One nanobody on a PepSY domain: what each side chain does at the interface

One lysine near the tail end of the target gives this site its character: a long side chain, greasy along its stem and positively charged at its tip. It lies on a strand beside an asparagine, so a binder here must satisfy charge, polarity and grease at close quarters. The target is a PepSY domain-containing protein from Methyloceanibacter, and the binder is a nanobody.

Target sequence: MRILITAFALMFAMTTASFATDEALTEEQVEGVQTAIKAMGCTVEDTDIEMEKSGYEAEDVVCEDDVQYDVYLDKDFKVTNKVKED
Starting nanobody: QVQLQESGGGLVQAGGSLRLSCAASERLSSINAVGWFRQGPGKEREFAAAIWPDIDFTYYADSVKGRFTISRDNDKNTVYLQMNSLKPDDTAVYYCAAEEEAGYGNIYEEDGYDYWGQGTQVTVSS

Residues are counted straight along each chain, not by an antibody scheme. Both the complexes and the verdicts on them are computed from models; nothing here is measured.

The lysine is the target's Lys82, and its neighbor is Asn81. In the starting model, the binder's Asp54 forms a salt bridge with Lys82, while Asn32 hydrogen-bonds to both residues. The third binding loop (CDR3) runs along target residues 78 to 83. The starting nanobody is the first template.

Problem: Trp52, in CDR2, packs on the target's Val79, Asn81 and Lys82 and hydrogen-bonds to Asn81. Ala102, in CDR3, packs on Val83. What do the replacements Trp52 to Phe and Ala102 to Leu do together?

Solution: The mutant comes out far ahead in the prediction and becomes the template. Phe52 keeps all three packing contacts but gives up the hydrogen bond, and Leu102 only grazes Val83 and Lys84. Perhaps a smaller, wholly nonpolar ring suits this spot, though the pair cannot be separated.

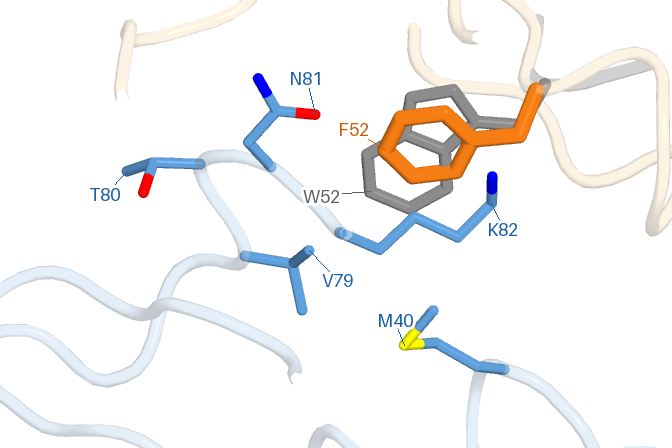
Trp52 to Phe beside target residues Met40, Val79, Thr80, Asn81 and Lys82; the old side chain is gray, the new one orange, and the target's residues blue. In every panel, a dashed line is a polar contact in that particular model; only those that persist from model to model count as bonds in the text.

Problem: Asn106, in CDR3, packs on the target's Thr80. Does the replacement Asn106 to Gln, the same amide on a longer stem, work as well?

Solution: It is strongly disfavored by the calculation, and the template stays. Gln106 still packs on Thr80, but its neighbors lose ground: Glu99 its hydrogen bond to Asn81, Ile107 its packing on Asn81, and Tyr108 its hydrogen bond to the Val79 backbone. The extra length probably disturbs the loop.

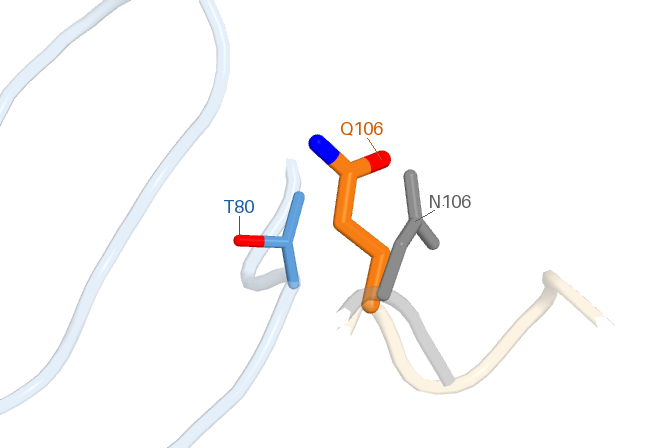
Asn106 to Gln near the target's Thr80, with the old binder laid onto the new pose.

Problem: Asn32 (CDR1) hydrogen-bonds to Asn81 and Lys82, Tyr59 (CDR2) packs on Val79, and Tyr108 (CDR3) packs on Lys78, Val79 and Thr80 while hydrogen-bonding to the Val79 backbone. What follows from Asn32 to Thr, Tyr59 to Phe and Tyr108 to Ile?

Solution: This mutant falls far behind in the prediction, so the template is unchanged. The model finds no dependable placement for it, leaving no new contacts to read. All three replacements remove a polar group, which may matter, but no single one can be blamed.

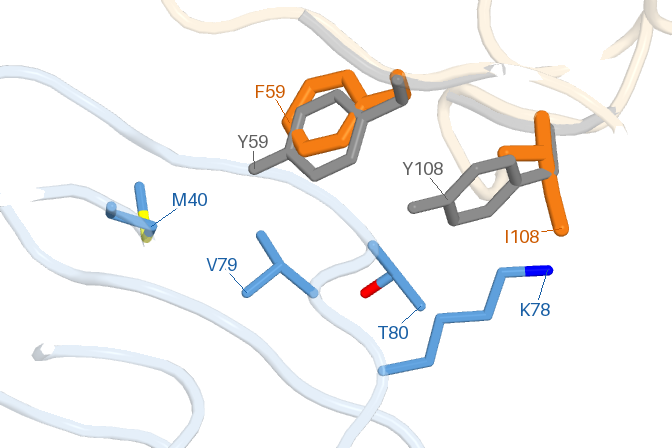
Tyr59 to Phe and Tyr108 to Ile near the target's Met40, Lys78, Val79 and Thr80, with the variant laid onto the earlier design's pose.

Problem: Ser29 (CDR1) has no steady contact with the target. In CDR3, Glu99 hydrogen-bonds to Asn81, and Tyr104 lightly touches Tyr72 and Asn81. How does the trio Ser29 to Asp, Glu99 to Ile and Tyr104 to Arg fare?

Solution: The trio is favored by the calculation, and all three replacements enter the template. Arg104 packs on and hydrogen-bonds to Tyr72, and its backbone hydrogen-bonds to Asn81. Ile99 just brushes Asn81, and Asp29 still has no steady contact. Arginine's long polar side chain may explain the new hold on Tyr72, but the gain belongs to the group.

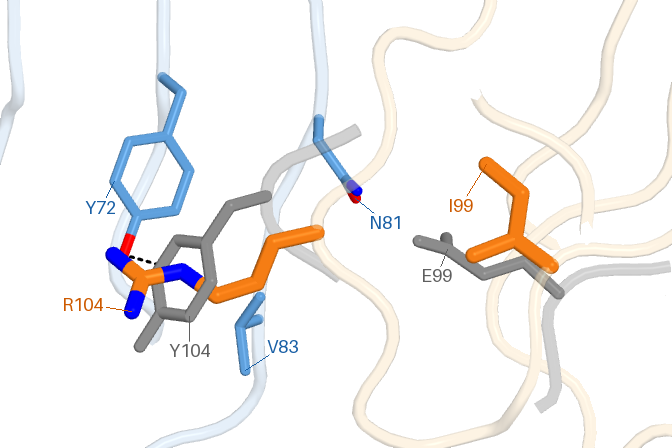
Tyr104 to Arg and Glu99 to Ile near the target's Tyr72, Asn81 and Val83.

Problem: Would tryptophan serve at position 52 now? The mutant combines Phe52 to Trp with Tyr108 to Met; in the template, Tyr108 packs on Lys78.

Solution: It comes out behind in the prediction and is set aside. Trp52 keeps the old packing and adds Met40, and Met108 still packs on Lys78. However, Phe57 loses Ala39 and Tyr59 loses Val79. The bulkier ring may crowd its CDR2 neighbors, although Met108 could share the blame.

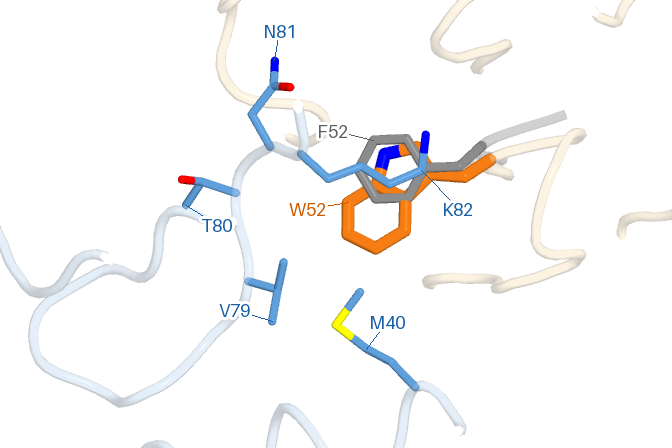
Phe52 to Trp near the target's Met40, Val79, Thr80, Asn81 and Lys82.

Problem: Can shorter, uncharged glutamine replace the arginine facing Tyr72? Arg104 to Gln is paired with Asn106 to His.

Solution: The pair is disfavored by the calculation, and the template holds. Gln104 keeps the backbone hydrogen bond to Asn81 and packs on Val83, but loses Tyr72 altogether. His106 still packs on Thr80, and Tyr108 regains its hydrogen bond to the Val79 backbone. Losing arginine's reach is a likely cost, though histidine may contribute.

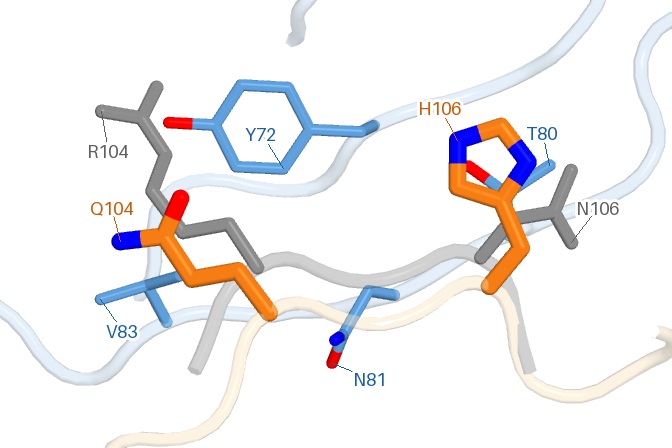
Arg104 to Gln and Asn106 to His near the target's Tyr72, Thr80, Asn81 and Val83.

Problem: Lys82 is positive, so might a negative charge help at position 32? Here Asn32 to Asp stands alone.

Solution: It lands far behind the template in the prediction and is not kept. Asp32 barely reaches Lys82, and the hydrogen bonds to Asn81 and Lys82 vanish. Arg104 also loses its hydrogen bonds to Tyr72 and Asn81, while Asp54 gains one to Tyr69. The neutral amide seems to suit this polar spot better than an acid.

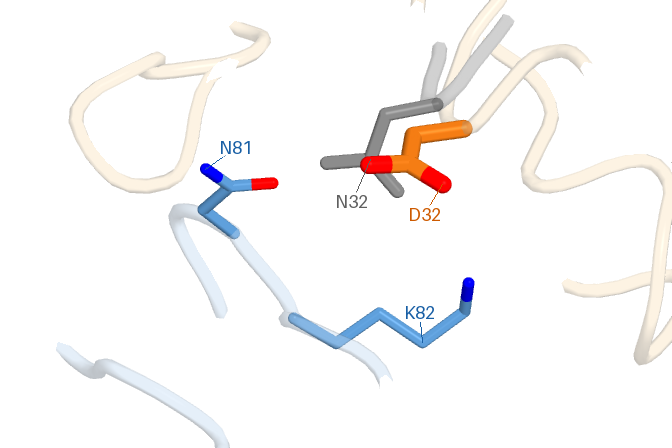
Asn32 to Asp near the target's Asn81 and Lys82.

Problem: Ile55, in CDR2, packs on Tyr69 and Lys82. What if Asn32 to Asp is joined by Ile55 to Glu, adding a second acid?

Solution: The double mutant is heavily disfavored by the calculation, and the template remains. No trustworthy pose emerges, so the contacts cannot explain the result. Asp32 alone already does badly; a charge in place of a greasy side chain may add to the harm.

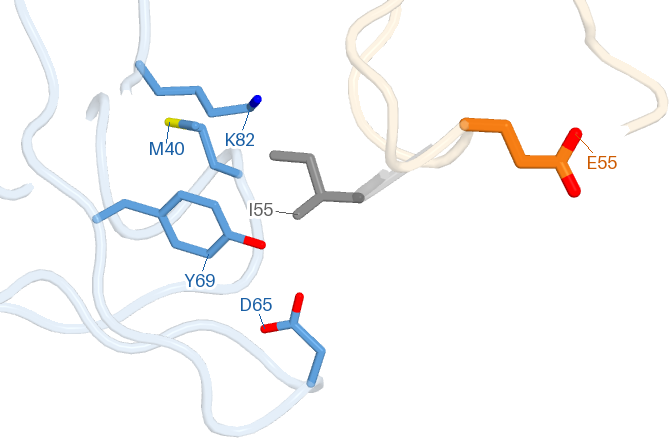
Ile55 to Glu near the target's Met40, Asp65, Tyr69 and Lys82, with the variant laid onto the earlier design's pose.

Problem: A gentler change at the same place is Ile55 to Val, still greasy but smaller. It comes with Asn106 to Arg, which puts a long, charged side chain beside Thr80. Is the pair tolerated?

Solution: Again the mutant is far behind in the prediction, and the template stands. The modelled placement is unreliable. Arginine is much larger than asparagine and may not fit, but valine's share is unknown.

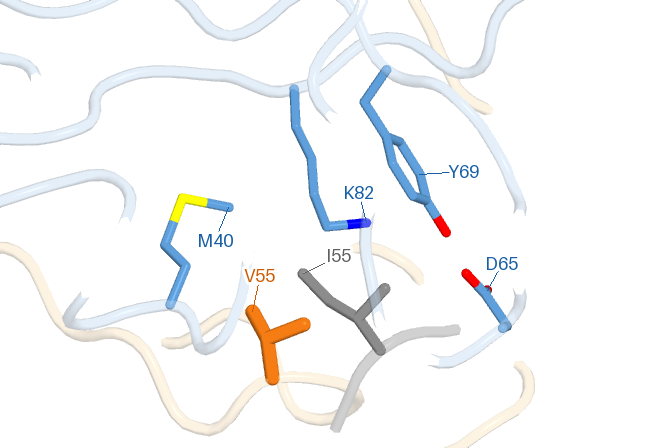
Ile55 to Val near the target's Met40, Asp65, Tyr69 and Lys82.

Problem: Does the ring at position 52 gain from a hydroxyl? The replacement is Phe52 to Tyr, alone.

Solution: The calculation disfavors it strongly, so phenylalanine stays. Tyr52 hydrogen-bonds to the Lys82 backbone but no longer packs on Val79 or Asn81. Asn32, Gly103 and Gly105 all lose hydrogen bonds to Asn81, and Asp54 sits close to the target's Asp65, a like charge. The added polar group seems to cost more than its one new bond returns.

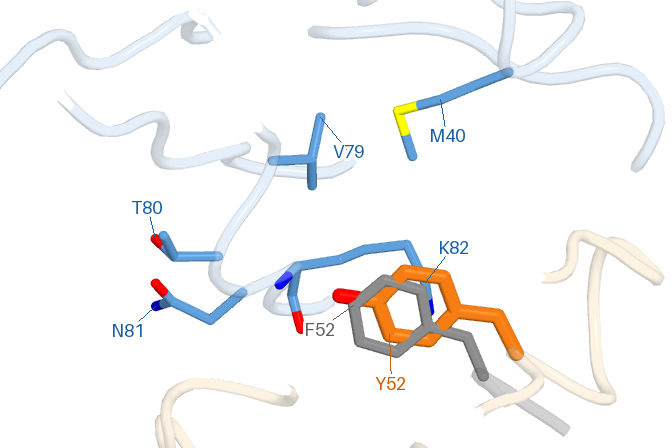
Phe52 to Tyr near the target's Met40, Val79, Thr80, Asn81 and Lys82.

Problem: Ile99 only brushes Asn81. Does trimming it slightly, Ile99 to Val, matter?

Solution: Surprisingly for so small a change, it comes out far behind in the prediction, and isoleucine is retained. Val99 has no steady contact, and Arg104 loses its backbone hydrogen bond to Asn81, though Tyr108 regains contacts with Val79 and Thr80. The smaller side chain may support the loop less well, but these contacts hardly account for so large a drop.

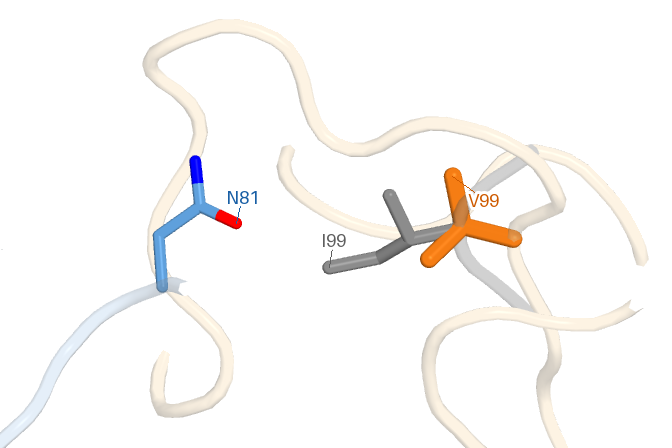
Ile99 to Val near the target's Asn81.

Problem: Asp54 bridges to Lys82, Arg104 holds Tyr72, and the backbone of Gly105 hydrogen-bonds to Asn81. What becomes of the mutant with Asp54 to Gln, Arg104 to Tyr and Gly105 to Thr?

Solution: It is far behind the template in the prediction and goes no further. No pose is firm enough to interpret. Glutamine cannot form the salt bridge, one plausible loss among three that cannot be told apart.

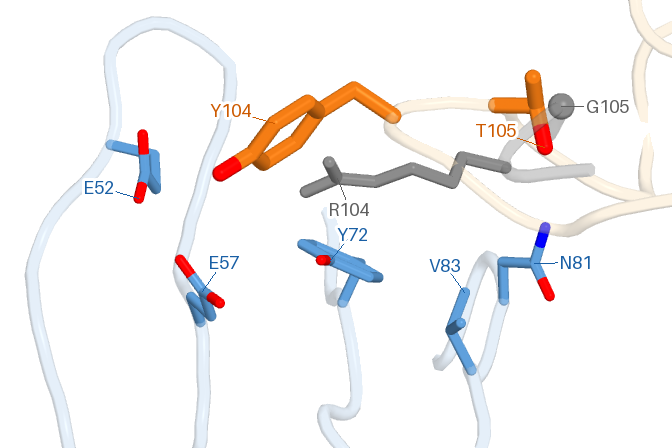
Arg104 to Tyr and Gly105 to Thr near the target's Glu52, Glu57, Tyr72, Asn81 and Val83, with the variant laid onto the earlier design's pose.

Problem: How does Phe52 to Trp behave when paired with Ile55 to Glu?

Solution: Badly: the calculation disfavors the pair by a wide margin, and the template is kept. Trp52 packs on Asn81 and Lys82 but not Val79, Glu55 has no steady contact, and Asp54 lies near the like-charged Asp65. An acid seems a poor stand-in for the greasy Ile55, though tryptophan is also involved.

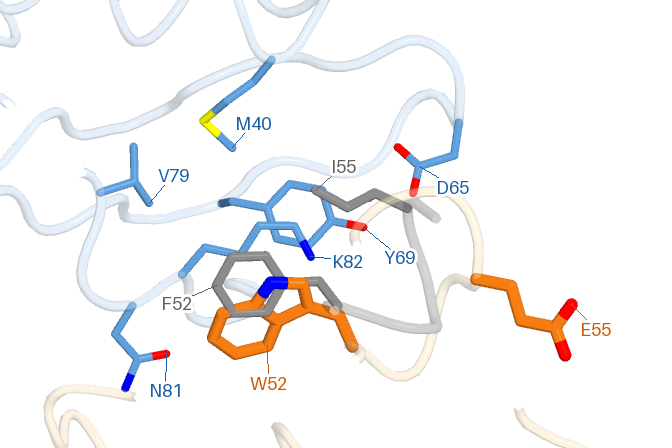
Phe52 to Trp and Ile55 to Glu near the target's Met40, Asp65, Tyr69, Val79, Asn81 and Lys82.

Problem: Tyr108 packs on Lys78. Is its aromatic ring needed, or will Tyr108 to Leu do?

Solution: The two come out level in the prediction, and the template keeps its tyrosine. Leu108 still packs on Lys78, while Tyr59 shifts its packing from Val79 to Lys78. Any sizeable greasy side chain may be enough against the lysine's stem.

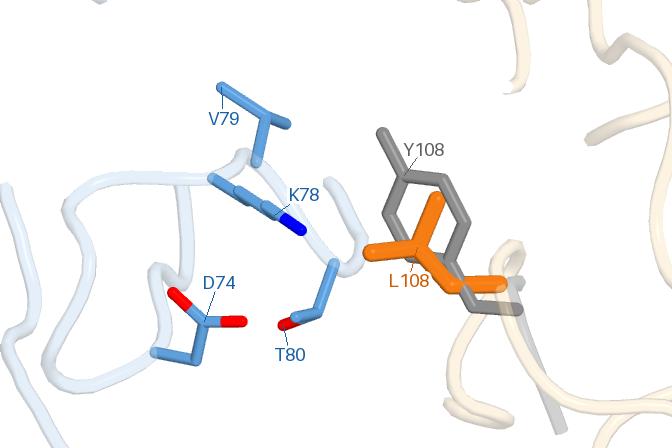
Tyr108 to Leu near the target's Asp74, Lys78, Val79 and Thr80.

Problem: Phe57, in CDR2, packs on Ala39 and Met40. What happens if that bulk is cut away with Phe57 to Ala?

Solution: The mutant is favored by the calculation and becomes the template. Ala57 merely grazes Met40, while Ile55 gains packing on Cys63. Contact loss alone would not foretell this; perhaps the large ring was a poor fit.

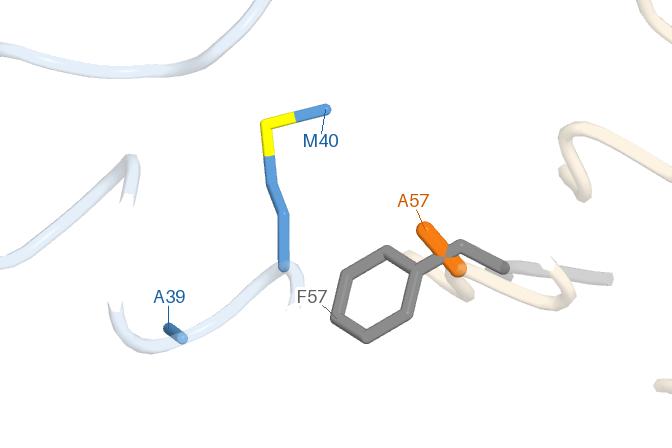
Phe57 to Ala near the target's Ala39 and Met40.

Problem: Does position 52 need a ring at all? Phe52 to Leu keeps the grease and drops the aromaticity.

Solution: It comes out far behind in the prediction, and phenylalanine stays. Leu52 packs only on Lys82, losing Val79 and Asn81. The flat ring apparently covers this patch better than a branched chain.

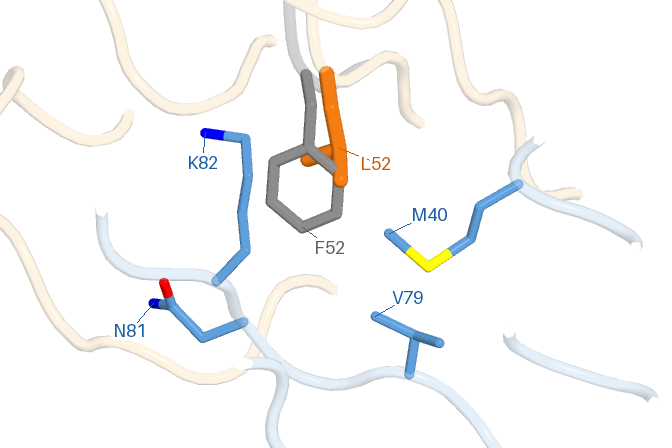
Phe52 to Leu near the target's Met40, Val79, Asn81 and Lys82.

The overall best is therefore the template carrying Trp52 to Phe, Ala102 to Leu, Ser29 to Asp, Glu99 to Ile, Tyr104 to Arg and Phe57 to Ala. It is predicted to be far better than the starting nanobody.

Final nanobody: QVQLQESGGGLVQAGGSLRLSCAASERLDSINAVGWFRQGPGKEREFAAAIFPDIDATYYADSVKGRFTISRDNDKNTVYLQMNSLKPDDTAVYYCAAIEELGRGNIYEEDGYDYWGQGTQVTVSS

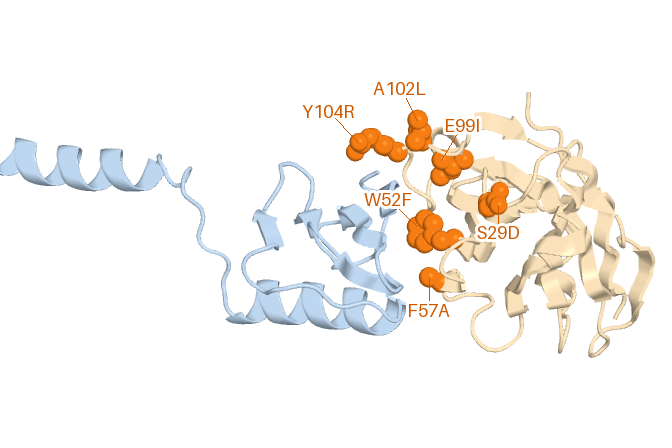
The whole final complex, with the target pale blue, the binder pale orange, and the side chains that differ from the start shown as orange spheres.

What does this target want from a binder? The predictions favor a phenylalanine at position 52, lying over Val79, Asn81 and Lys82. Tyrosine and leucine each fail there alone, and tryptophan trails in company with other changes. They favor asparagine at 32, where aspartate alone does badly, and asparagine at 106, where even glutamine is too much. Isoleucine at 99 is preferred to valine, for reasons the contacts leave unclear.

Other lessons are less certain, because the edits came in groups. Arg104 appears useful against Tyr72, Asp54 against Lys82, and a greasy Ile55 against Tyr69 and Lys82. The backbones of Gly103, Gly105 and Ile107 line up hydrogen bonds with Asn81 and Thr80, so changes in that loop call for care. Position 108 accepts leucine as readily as tyrosine, and position 57 is better small. The things to avoid are extra acids at 32 and probably 55, added polarity at 52, and extra length at 106.